# Designing a nanobody against an Aneurinibacillus DUF1659 protein

The target is a DUF1659 domain-containing protein from Aneurinibacillus, possibly just one domain of it.

Target sequence: MSIVTAPESAQLVLVLQDGVDVKGNPRIKRRKLGPIRAAASSQEVYDTASAIASLQSLSFLRAEQVVQTQIEQG

Starting nanobody, numbered sequentially: QVQLQESGGGLVQAGGSLRLTCALSERISRSSYVGWFRQPPGKEREFVASLFSANDNQHYTDSVKGRFTISRDNAENTLYLQMNSLKTEDTAVYYCAAILNLLDLENPTWDYWGQGTQVTVSS

The two are predicted to dock like this:
Amino acid sequence: MSIVTAPESAQLVLVLQDGVDVKGNPRIKRRKLGPIRAAASSQEVYDTASAIASLQSLSFLRAEQVVQTQIEQG
Amino acid sequence: QVQLQESGGGLVQAGGSLRLTCALSERISRSSYVGWFRQPPGKEREFVASLFSANDNQHYTDSVKGRFTISRDNAENTLYLQMNSLKTEDTAVYYCAAILNLLDLENPTWDYWGQGTQVTVSS
Repeated sequence: MSIVTAPESAQLVLVLQDGVDVKGNPRIKRRKLGPIRAAASSQEVYDTASAIASLQSLSFLRAEQVVQTQIEQG
Repeated sequence: QVQLQESGGGLVQAGGSLRLTCALSERISRSSYVGWFRQPPGKEREFVASLFSANDNQHYTDSVKGRFTISRDNAENTLYLQMNSLKTEDTAVYYCAAILNLLDLENPTWDYWGQGTQVTVSS
């Protein structure tokens, strides 16, 4: 009996800055953009995120990839 | 512990320029958010400018836009504020400050502060 794992998807998240508040603290926003292949390279993820970020006005800080992995008994 | 030390303040005539320098005691990561604040006489400390270290994304308070420029030198671990077209209203003690991990989602706060440098703009 072996344990099997298979990622279903990875979630691409943009981390954005919506300016600063009156005290100078950065306002951070996270936006989920949808599934991407879990095997996508870091460069591919960043390029996709950067391209999407260029279509909106908030400042782009970084991309995050959140991967869910199913762990089950096969 | 990061220590910050400002320099470059002084007395300058209105319309003049000054460049403030902030030396940091250790190299800060790319996720650090750095900035300048000022405290005018008799007033609370106020935001001036900020910079996200990883991509140089910058923000400025409205009253200094077009006149002040924040920048940094990674090799020397130094933050700058170039102040042009100075006005008497810019008179204040200027502080540099840092958030070492901006993307700590719970409560990013300005945790590290310099001791301040006086800028006095005469008419």

All structures and binding outcomes here come from computation, not measurement.

## The CDR2 and CDR3 loops

Q: In step 1, what do Asn55Asp and Glu106Asp do to the starting nanobody?

A: They are predicted to improve binding, and this design becomes the reference, on which further mutations are made. Binder position 55 trades a hydrogen bond to the target's Phe60 backbone for one to its Ser59. Where Glu106 has no steady contact, Asp106 forms salt bridges with target Arg30 and Arg62, plausibly outweighing repulsion from target Glu64. Packing shifts elsewhere too, and neither mutation can be credited alone.

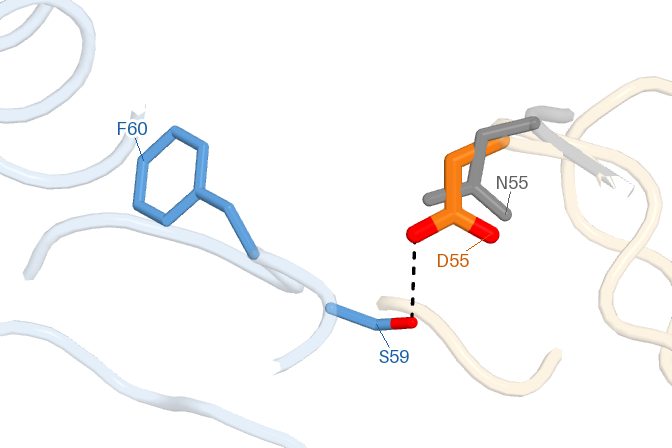
Asn55Asp near target Ser59 and Phe60, with the old binder overlaid on the new pose (old side chain gray, new orange, target residues blue). Throughout, dashed lines are the polar contacts of just the one model drawn; some don't hold up in repeat predictions, and the text doesn't count them.

Q: Step 2 adds Ala54Leu, Asp104Arg and Leu105Ala. What follows?

A: The predicted effect is positive, and all three join the reference. The backbone of Ala105 gains a hydrogen bond to target Arg62, perhaps because a smaller side chain lets the loop approach. Leu54 and Arg104 only graze target Phe60 and Arg62, respectively.

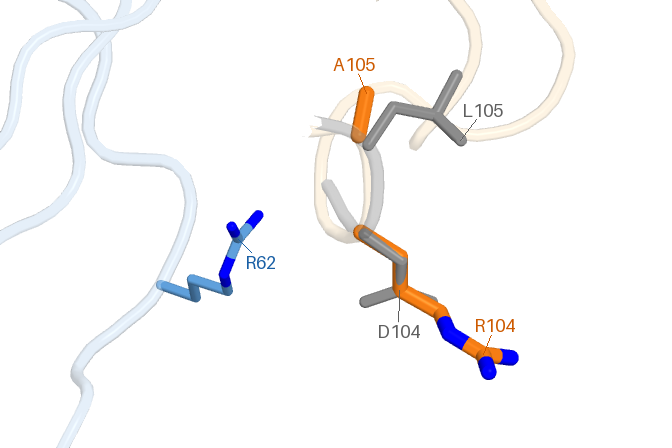
Leu105Ala and Asp104Arg beside target Arg62.

Q: How do Phe52Gly and Pro108Leu fare in step 3?

A: They are predicted to be strongly deleterious. No reliable pose emerges, so only the old contacts offer clues: Phe52 rests against target Ser59 and Leu61, and Pro108 against target Pro26 and Ile28. Glycine removes an aromatic surface, while replacing proline may loosen CDR3.

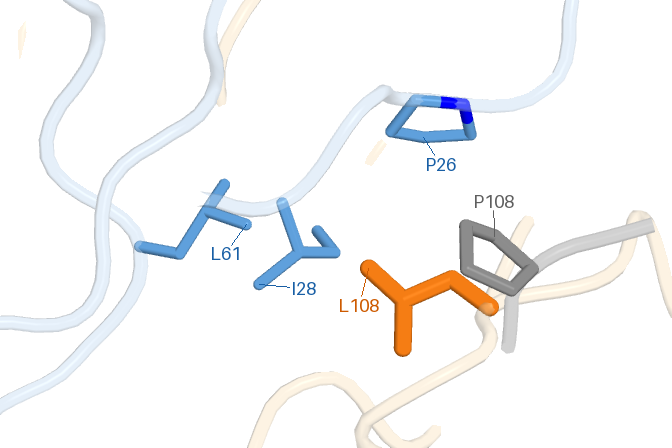
Pro108Leu with target Pro26, Ile28 and Leu61.

Q: What about Phe52Leu, Thr109Arg and Trp110Tyr in step 4?

A: The combination is predicted to be neutral and is not kept. Leu52 touches the target more lightly than phenylalanine, and Arg109, like threonine, only brushes target Asn25. Tyr110 loses tryptophan's hydrogen bonds to the target's Asn25 and Gly24 backbone. The contacts do not explain why these losses cost so little.

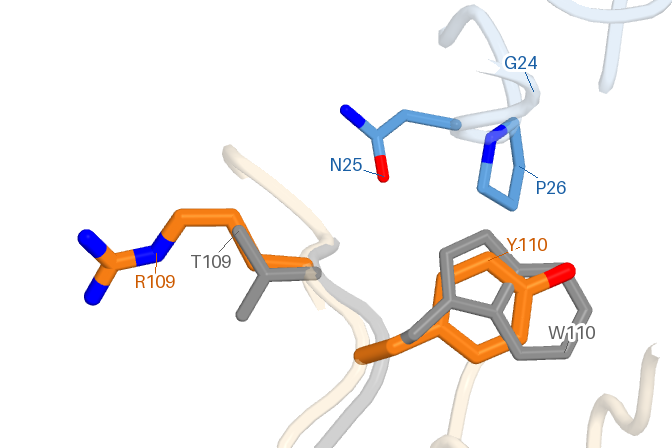
Trp110Tyr and Thr109Arg near target Gly24, Asn25 and Pro26.

## Around target Gln17, Asn25 and Pro26

Q: Step 5 pairs Tyr33Arg with Leu102Gly. What is the effect?

A: The pair is predicted to destabilize the complex greatly. Arg33 retains tyrosine's hydrogen bond to target Gln17 and its contact with target Pro26, but no longer packs against the glutamine. Gly102 gives up leucine's nonpolar contacts with target Pro26 and Leu61, and binder Ala105 loses its backbone hydrogen bond. Lost packing is a likely cause.

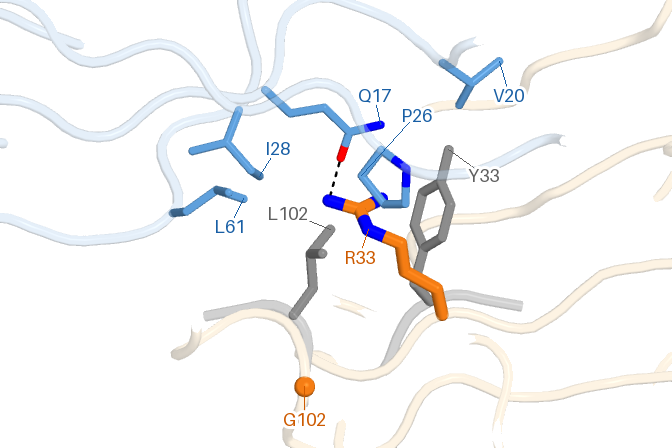
Tyr33Arg and Leu102Gly among target Gln17, Val20, Pro26, Ile28 and Leu61.

Q: How does step 6, Asp55Ser with Trp110Tyr, compare with the reference?

A: It underperforms in silico. Ser55 still hydrogen-bonds to target Ser59, while Tyr110 again drops the bonds to target Gly24 and Asn25. Since step 4 tolerates Tyr110, suspicion falls on losing the charged Asp55, though the accompanying mutations differ.

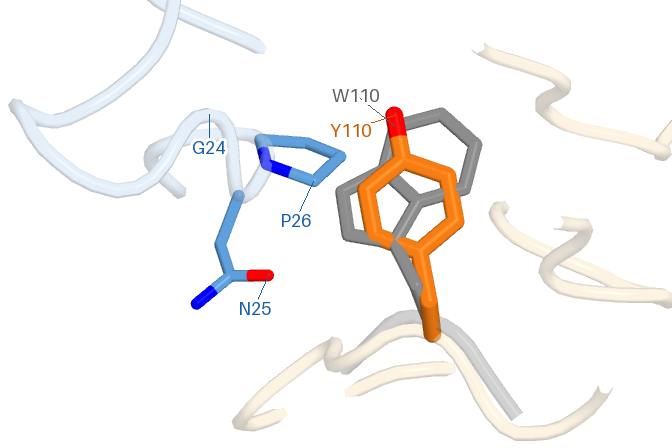
Trp110Tyr beside target Gly24, Asn25 and Pro26.

Q: What comes of Phe52Glu, Leu103Ile and Asp106Ser in step 7?

A: They are predicted to impair binding severely. Glu52 hydrogen-bonds to target Gln17 and Ser59, but neither it nor Ile103 keeps the packing against target Leu61. Ser106 forfeits both salt bridges. The new polar contacts apparently cannot make up for lost hydrophobic contact and charge pairing.

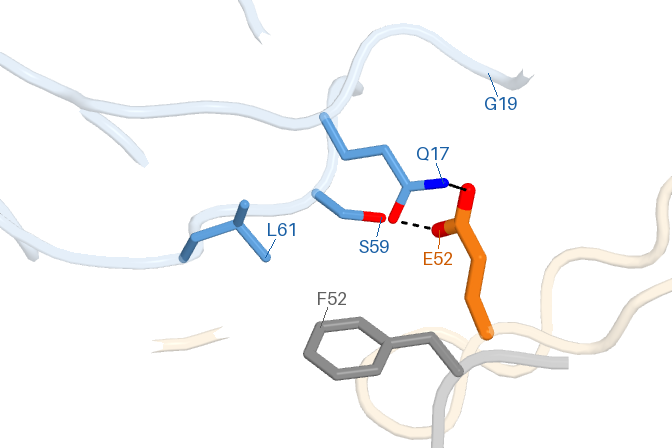
Phe52Glu with target Gln17, Gly19, Ser59 and Leu61.

Q: Step 8 introduces Thr109Val and Trp110Met. How does it turn out?

A: Predicted binding is essentially unchanged, and the reference stays. Val109 sits more closely against target Asn25 than threonine does. Met110 lacks tryptophan's contacts but hydrogen-bonds to that asparagine through its own backbone. As in step 4, tryptophan looks replaceable.

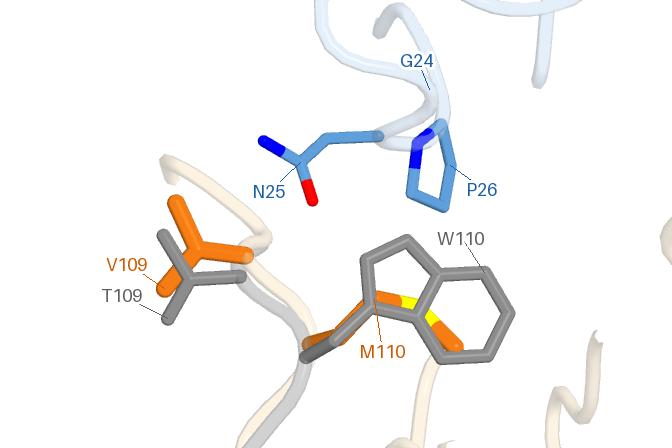
Trp110Met and Thr109Val near target Gly24, Asn25 and Pro26.

## Target Gln17 and the stretch from Phe60 to Arg62

Q: What do Tyr33Val and Leu103Phe bring in step 9?

A: The predicted effect is strongly negative. Phe103 preserves leucine's contact with target Leu61 and its backbone hydrogen bond to target Arg62. Val33, however, loses hold of target Gln17 and Pro26, and binder Ala105 loses its hydrogen bond. This points toward the missing tyrosine, without clearing the bulkier Phe103.

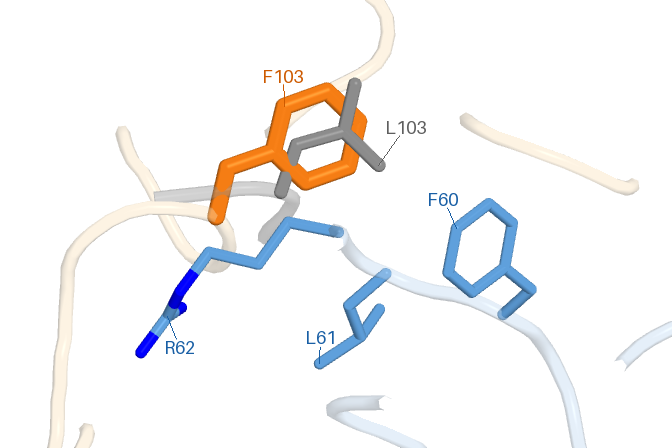
Leu103Phe beside target Phe60, Leu61 and Arg62.

Q: And Tyr33Asp with Leu103Tyr, in step 10?

A: This design underperforms by a wide margin in silico. It cannot be placed confidently on the target, so its contacts are unknown. Short, charged aspartate is probably a poor substitute for a ring lying against target Gln17 and Pro26, and Tyr103 might crowd target Leu61.

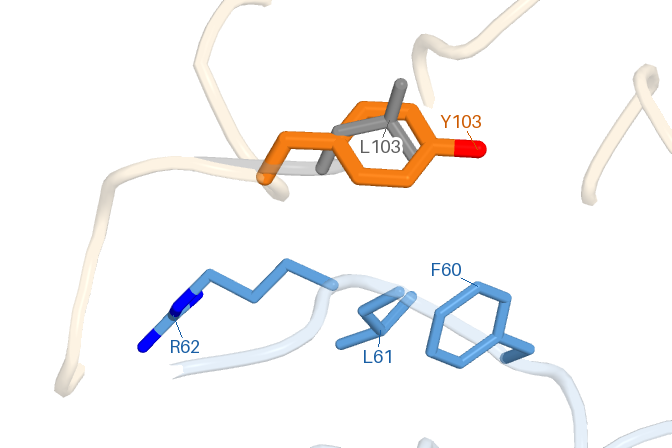
Leu103Tyr with target Phe60, Leu61 and Arg62.

Q: Step 11 combines Tyr33Arg and Leu54Arg. What happens?

A: Together they are predicted to be highly deleterious. Arg54 gains hydrogen bonds to the backbone of target Phe60 and Leu61, where leucine makes little contact. Arg33 keeps the bond to target Gln17 but none of tyrosine's packing, and binder Leu102 parts from target Pro26. Alongside step 5, this suggests that position 33 needs more than a hydrogen bond.

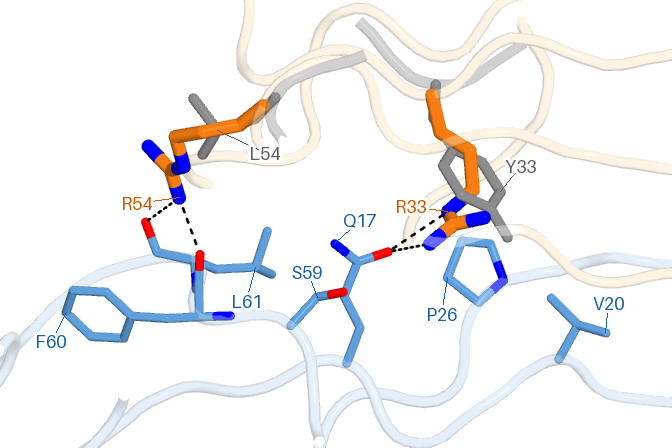
Tyr33Arg and Leu54Arg among target Gln17, Val20, Pro26, Ser59, Phe60 and Leu61.

Q: Where do Asp55Ser, Asp106Glu and Trp110Asn lead in step 12?

A: They are predicted to destabilize the complex sharply, leaving no trustworthy pose. In the reference, these positions bond with the target's Ser59, its Arg30 and Arg62, and its Gly24 and Asn25, respectively. Glu106 keeps the charge, but its lack of steady contact in the starting design hints that length matters too.

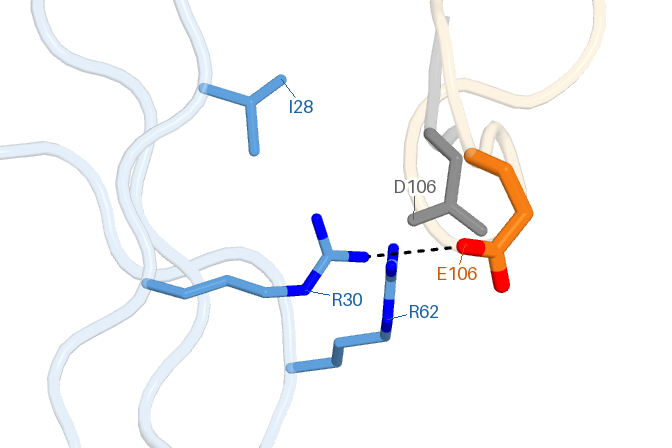
Asp106Glu near target Ile28, Arg30 and Arg62.

## Around target Val20

Q: How does the design respond to Ser50Lys and Ile99Val in step 13?

A: The mutations are predicted to impair binding heavily, and the bound arrangement becomes uncertain. In the reference, Ser50 just reaches target Val20, and Ile99 lies against target Pro26. A long, charged lysine may not fit, while valine may leave a gap.

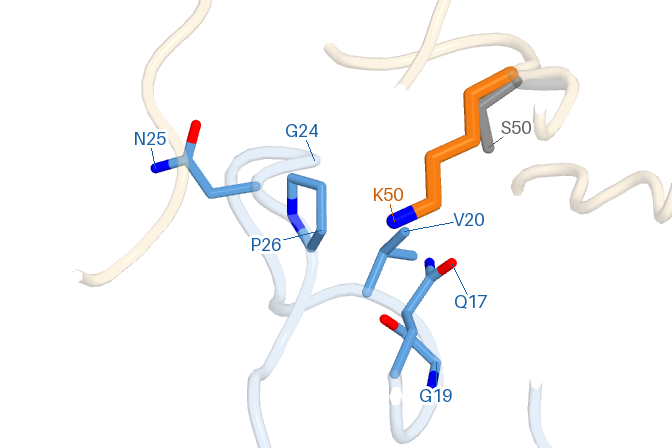
Ser50Lys, overlaid on the earlier design's pose, with target Gln17, Gly19, Val20, Gly24, Asn25 and Pro26.

Q: Step 14 tries Ser50Ala and Leu103Asn. With what result?

A: The predicted effect is negative. Ala50 loses serine's faint contact with target Val20, which binder Tyr33 now packs against. Asn103 keeps leucine's contacts with target Leu61 and Arg62. These changes explain little, though a polar amide may suit target Leu61 less well.

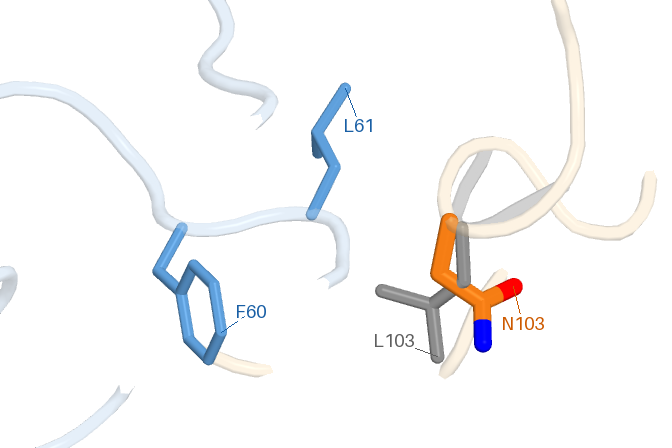
Leu103Asn beside target Phe60 and Leu61.

## The CDR2 and CDR3 contacts revisited

Q: What is the effect of Phe52Tyr and Asp106Tyr in step 15?

A: The variant greatly underperforms the reference in silico. Tyr52 covers target Ser59 and Leu61 as phenylalanine does. Tyr106 leans on target Arg30 but cannot form salt bridges, and binder Trp110 loses its hydrogen bond to target Asn25. The missing negative charge seems the likeliest cause.

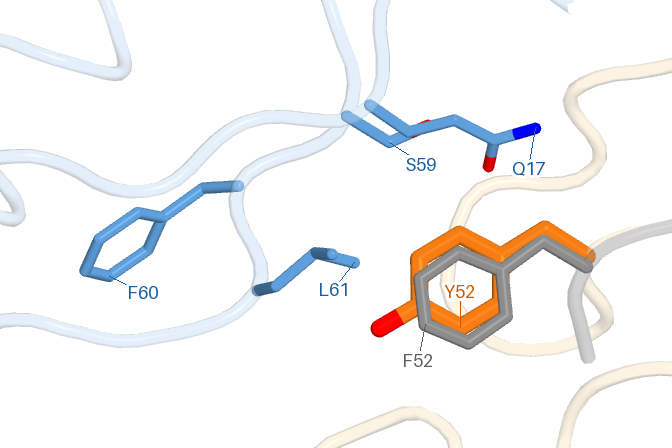
Phe52Tyr with target Gln17, Ser59, Phe60 and Leu61.

Q: How do Ser53Val and Trp110Tyr fare in step 16?

A: They are predicted to be beneficial, and both enter the reference. Position 53 has no steady target contact before or after. Tyr110 exchanges tryptophan's hydrogen bonds for light contact with target Gly24, Asn25 and Pro26, while binder Thr109 settles against the asparagine. The contacts hardly explain the gain. Given Tyr110's mixed history, Val53 may help by shaping CDR2.

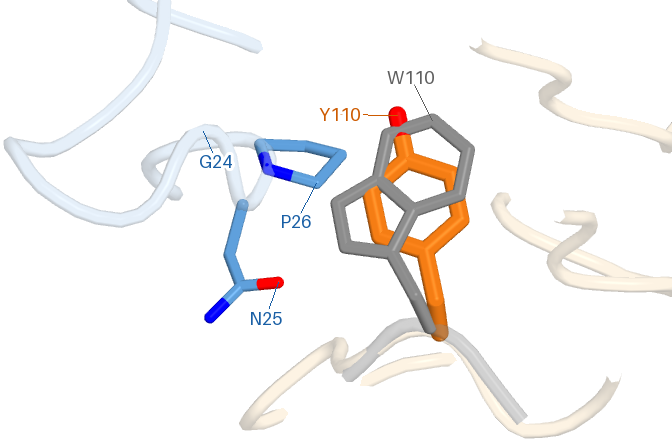
Trp110Tyr near target Gly24, Asn25 and Pro26.

Q: Step 17 makes Leu102Arg and Ala105Gly. What follows?

A: A large destabilization of the complex is predicted. Arg102 abandons target Pro26 and Leu61 and merely skims the like-charged target Arg62. Gly105 loses the backbone hydrogen bond to that arginine, binder Asp106 loses its salt bridge to it, and binder Phe52 leaves target Ser59. Added charge and flexibility may together unsettle CDR3.

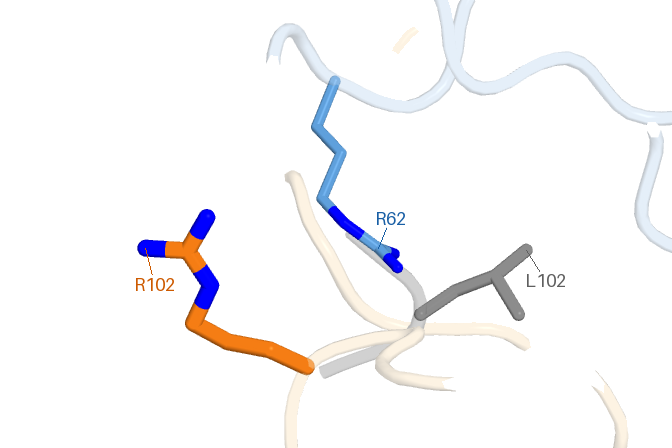
Leu102Arg beside target Arg62, with the old binder overlaid on the new pose.

## The whole interface

The best design is that of step 16, carrying Ser53Val, Ala54Leu, Asn55Asp, Asp104Arg, Leu105Ala, Glu106Asp and Trp110Tyr. It far outperforms the starting nanobody in silico, and its interface is modelled with moderate confidence.

Final sequence: QVQLQESGGGLVQAGGSLRLTCALSERISRSSYVGWFRQPPGKEREFVASLFVLDDNQHYTDSVKGRFTISRDNAENTLYLQMNSLKTEDTAVYYCAAILNLLRADNPTYDYWGQGTQVTVSS

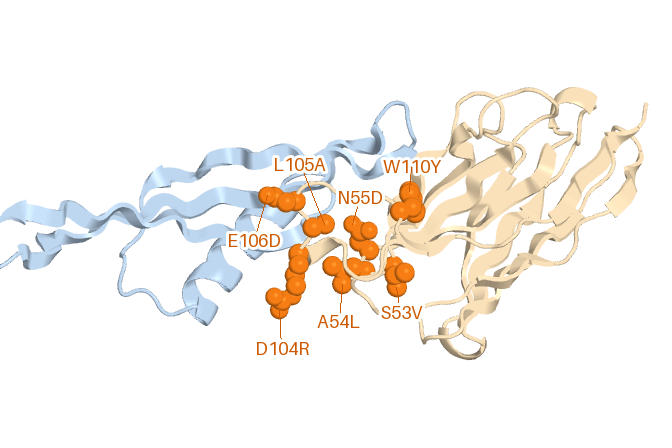
The final complex, with the target pale blue, the binder pale orange and side chains that differ from the start as orange spheres.

Because every step combines mutations, individual preferences are inferred. The predictions favor a nonpolar core: binder Tyr33, Ile99, Leu102 and Pro108 around target Pro26, and binder Phe52, Leu102 and Leu103 on target Leu61. Tyrosine at 33 also offers target Gln17 both packing and a hydrogen bond. Binder Phe47 and His59 cover target Val20 but remain untested.

Around this core, the predictions favor Asp106 facing target Arg30 and Arg62, Asp55 bonding to target Ser59, and a small alanine at 105, whose backbone joins that of Leu103 in holding target Arg62. Binder positions 109 and 110 are more forgiving, with tyrosine or methionine tolerated at 110 in some combinations.

The predictions argue against replacing the binder's Tyr33 or Asp106, putting glycine or a charged residue at 52 or 102, or placing lysine at 50. Above all, they favor keeping the packing and salt bridges over trading them for new hydrogen bonds.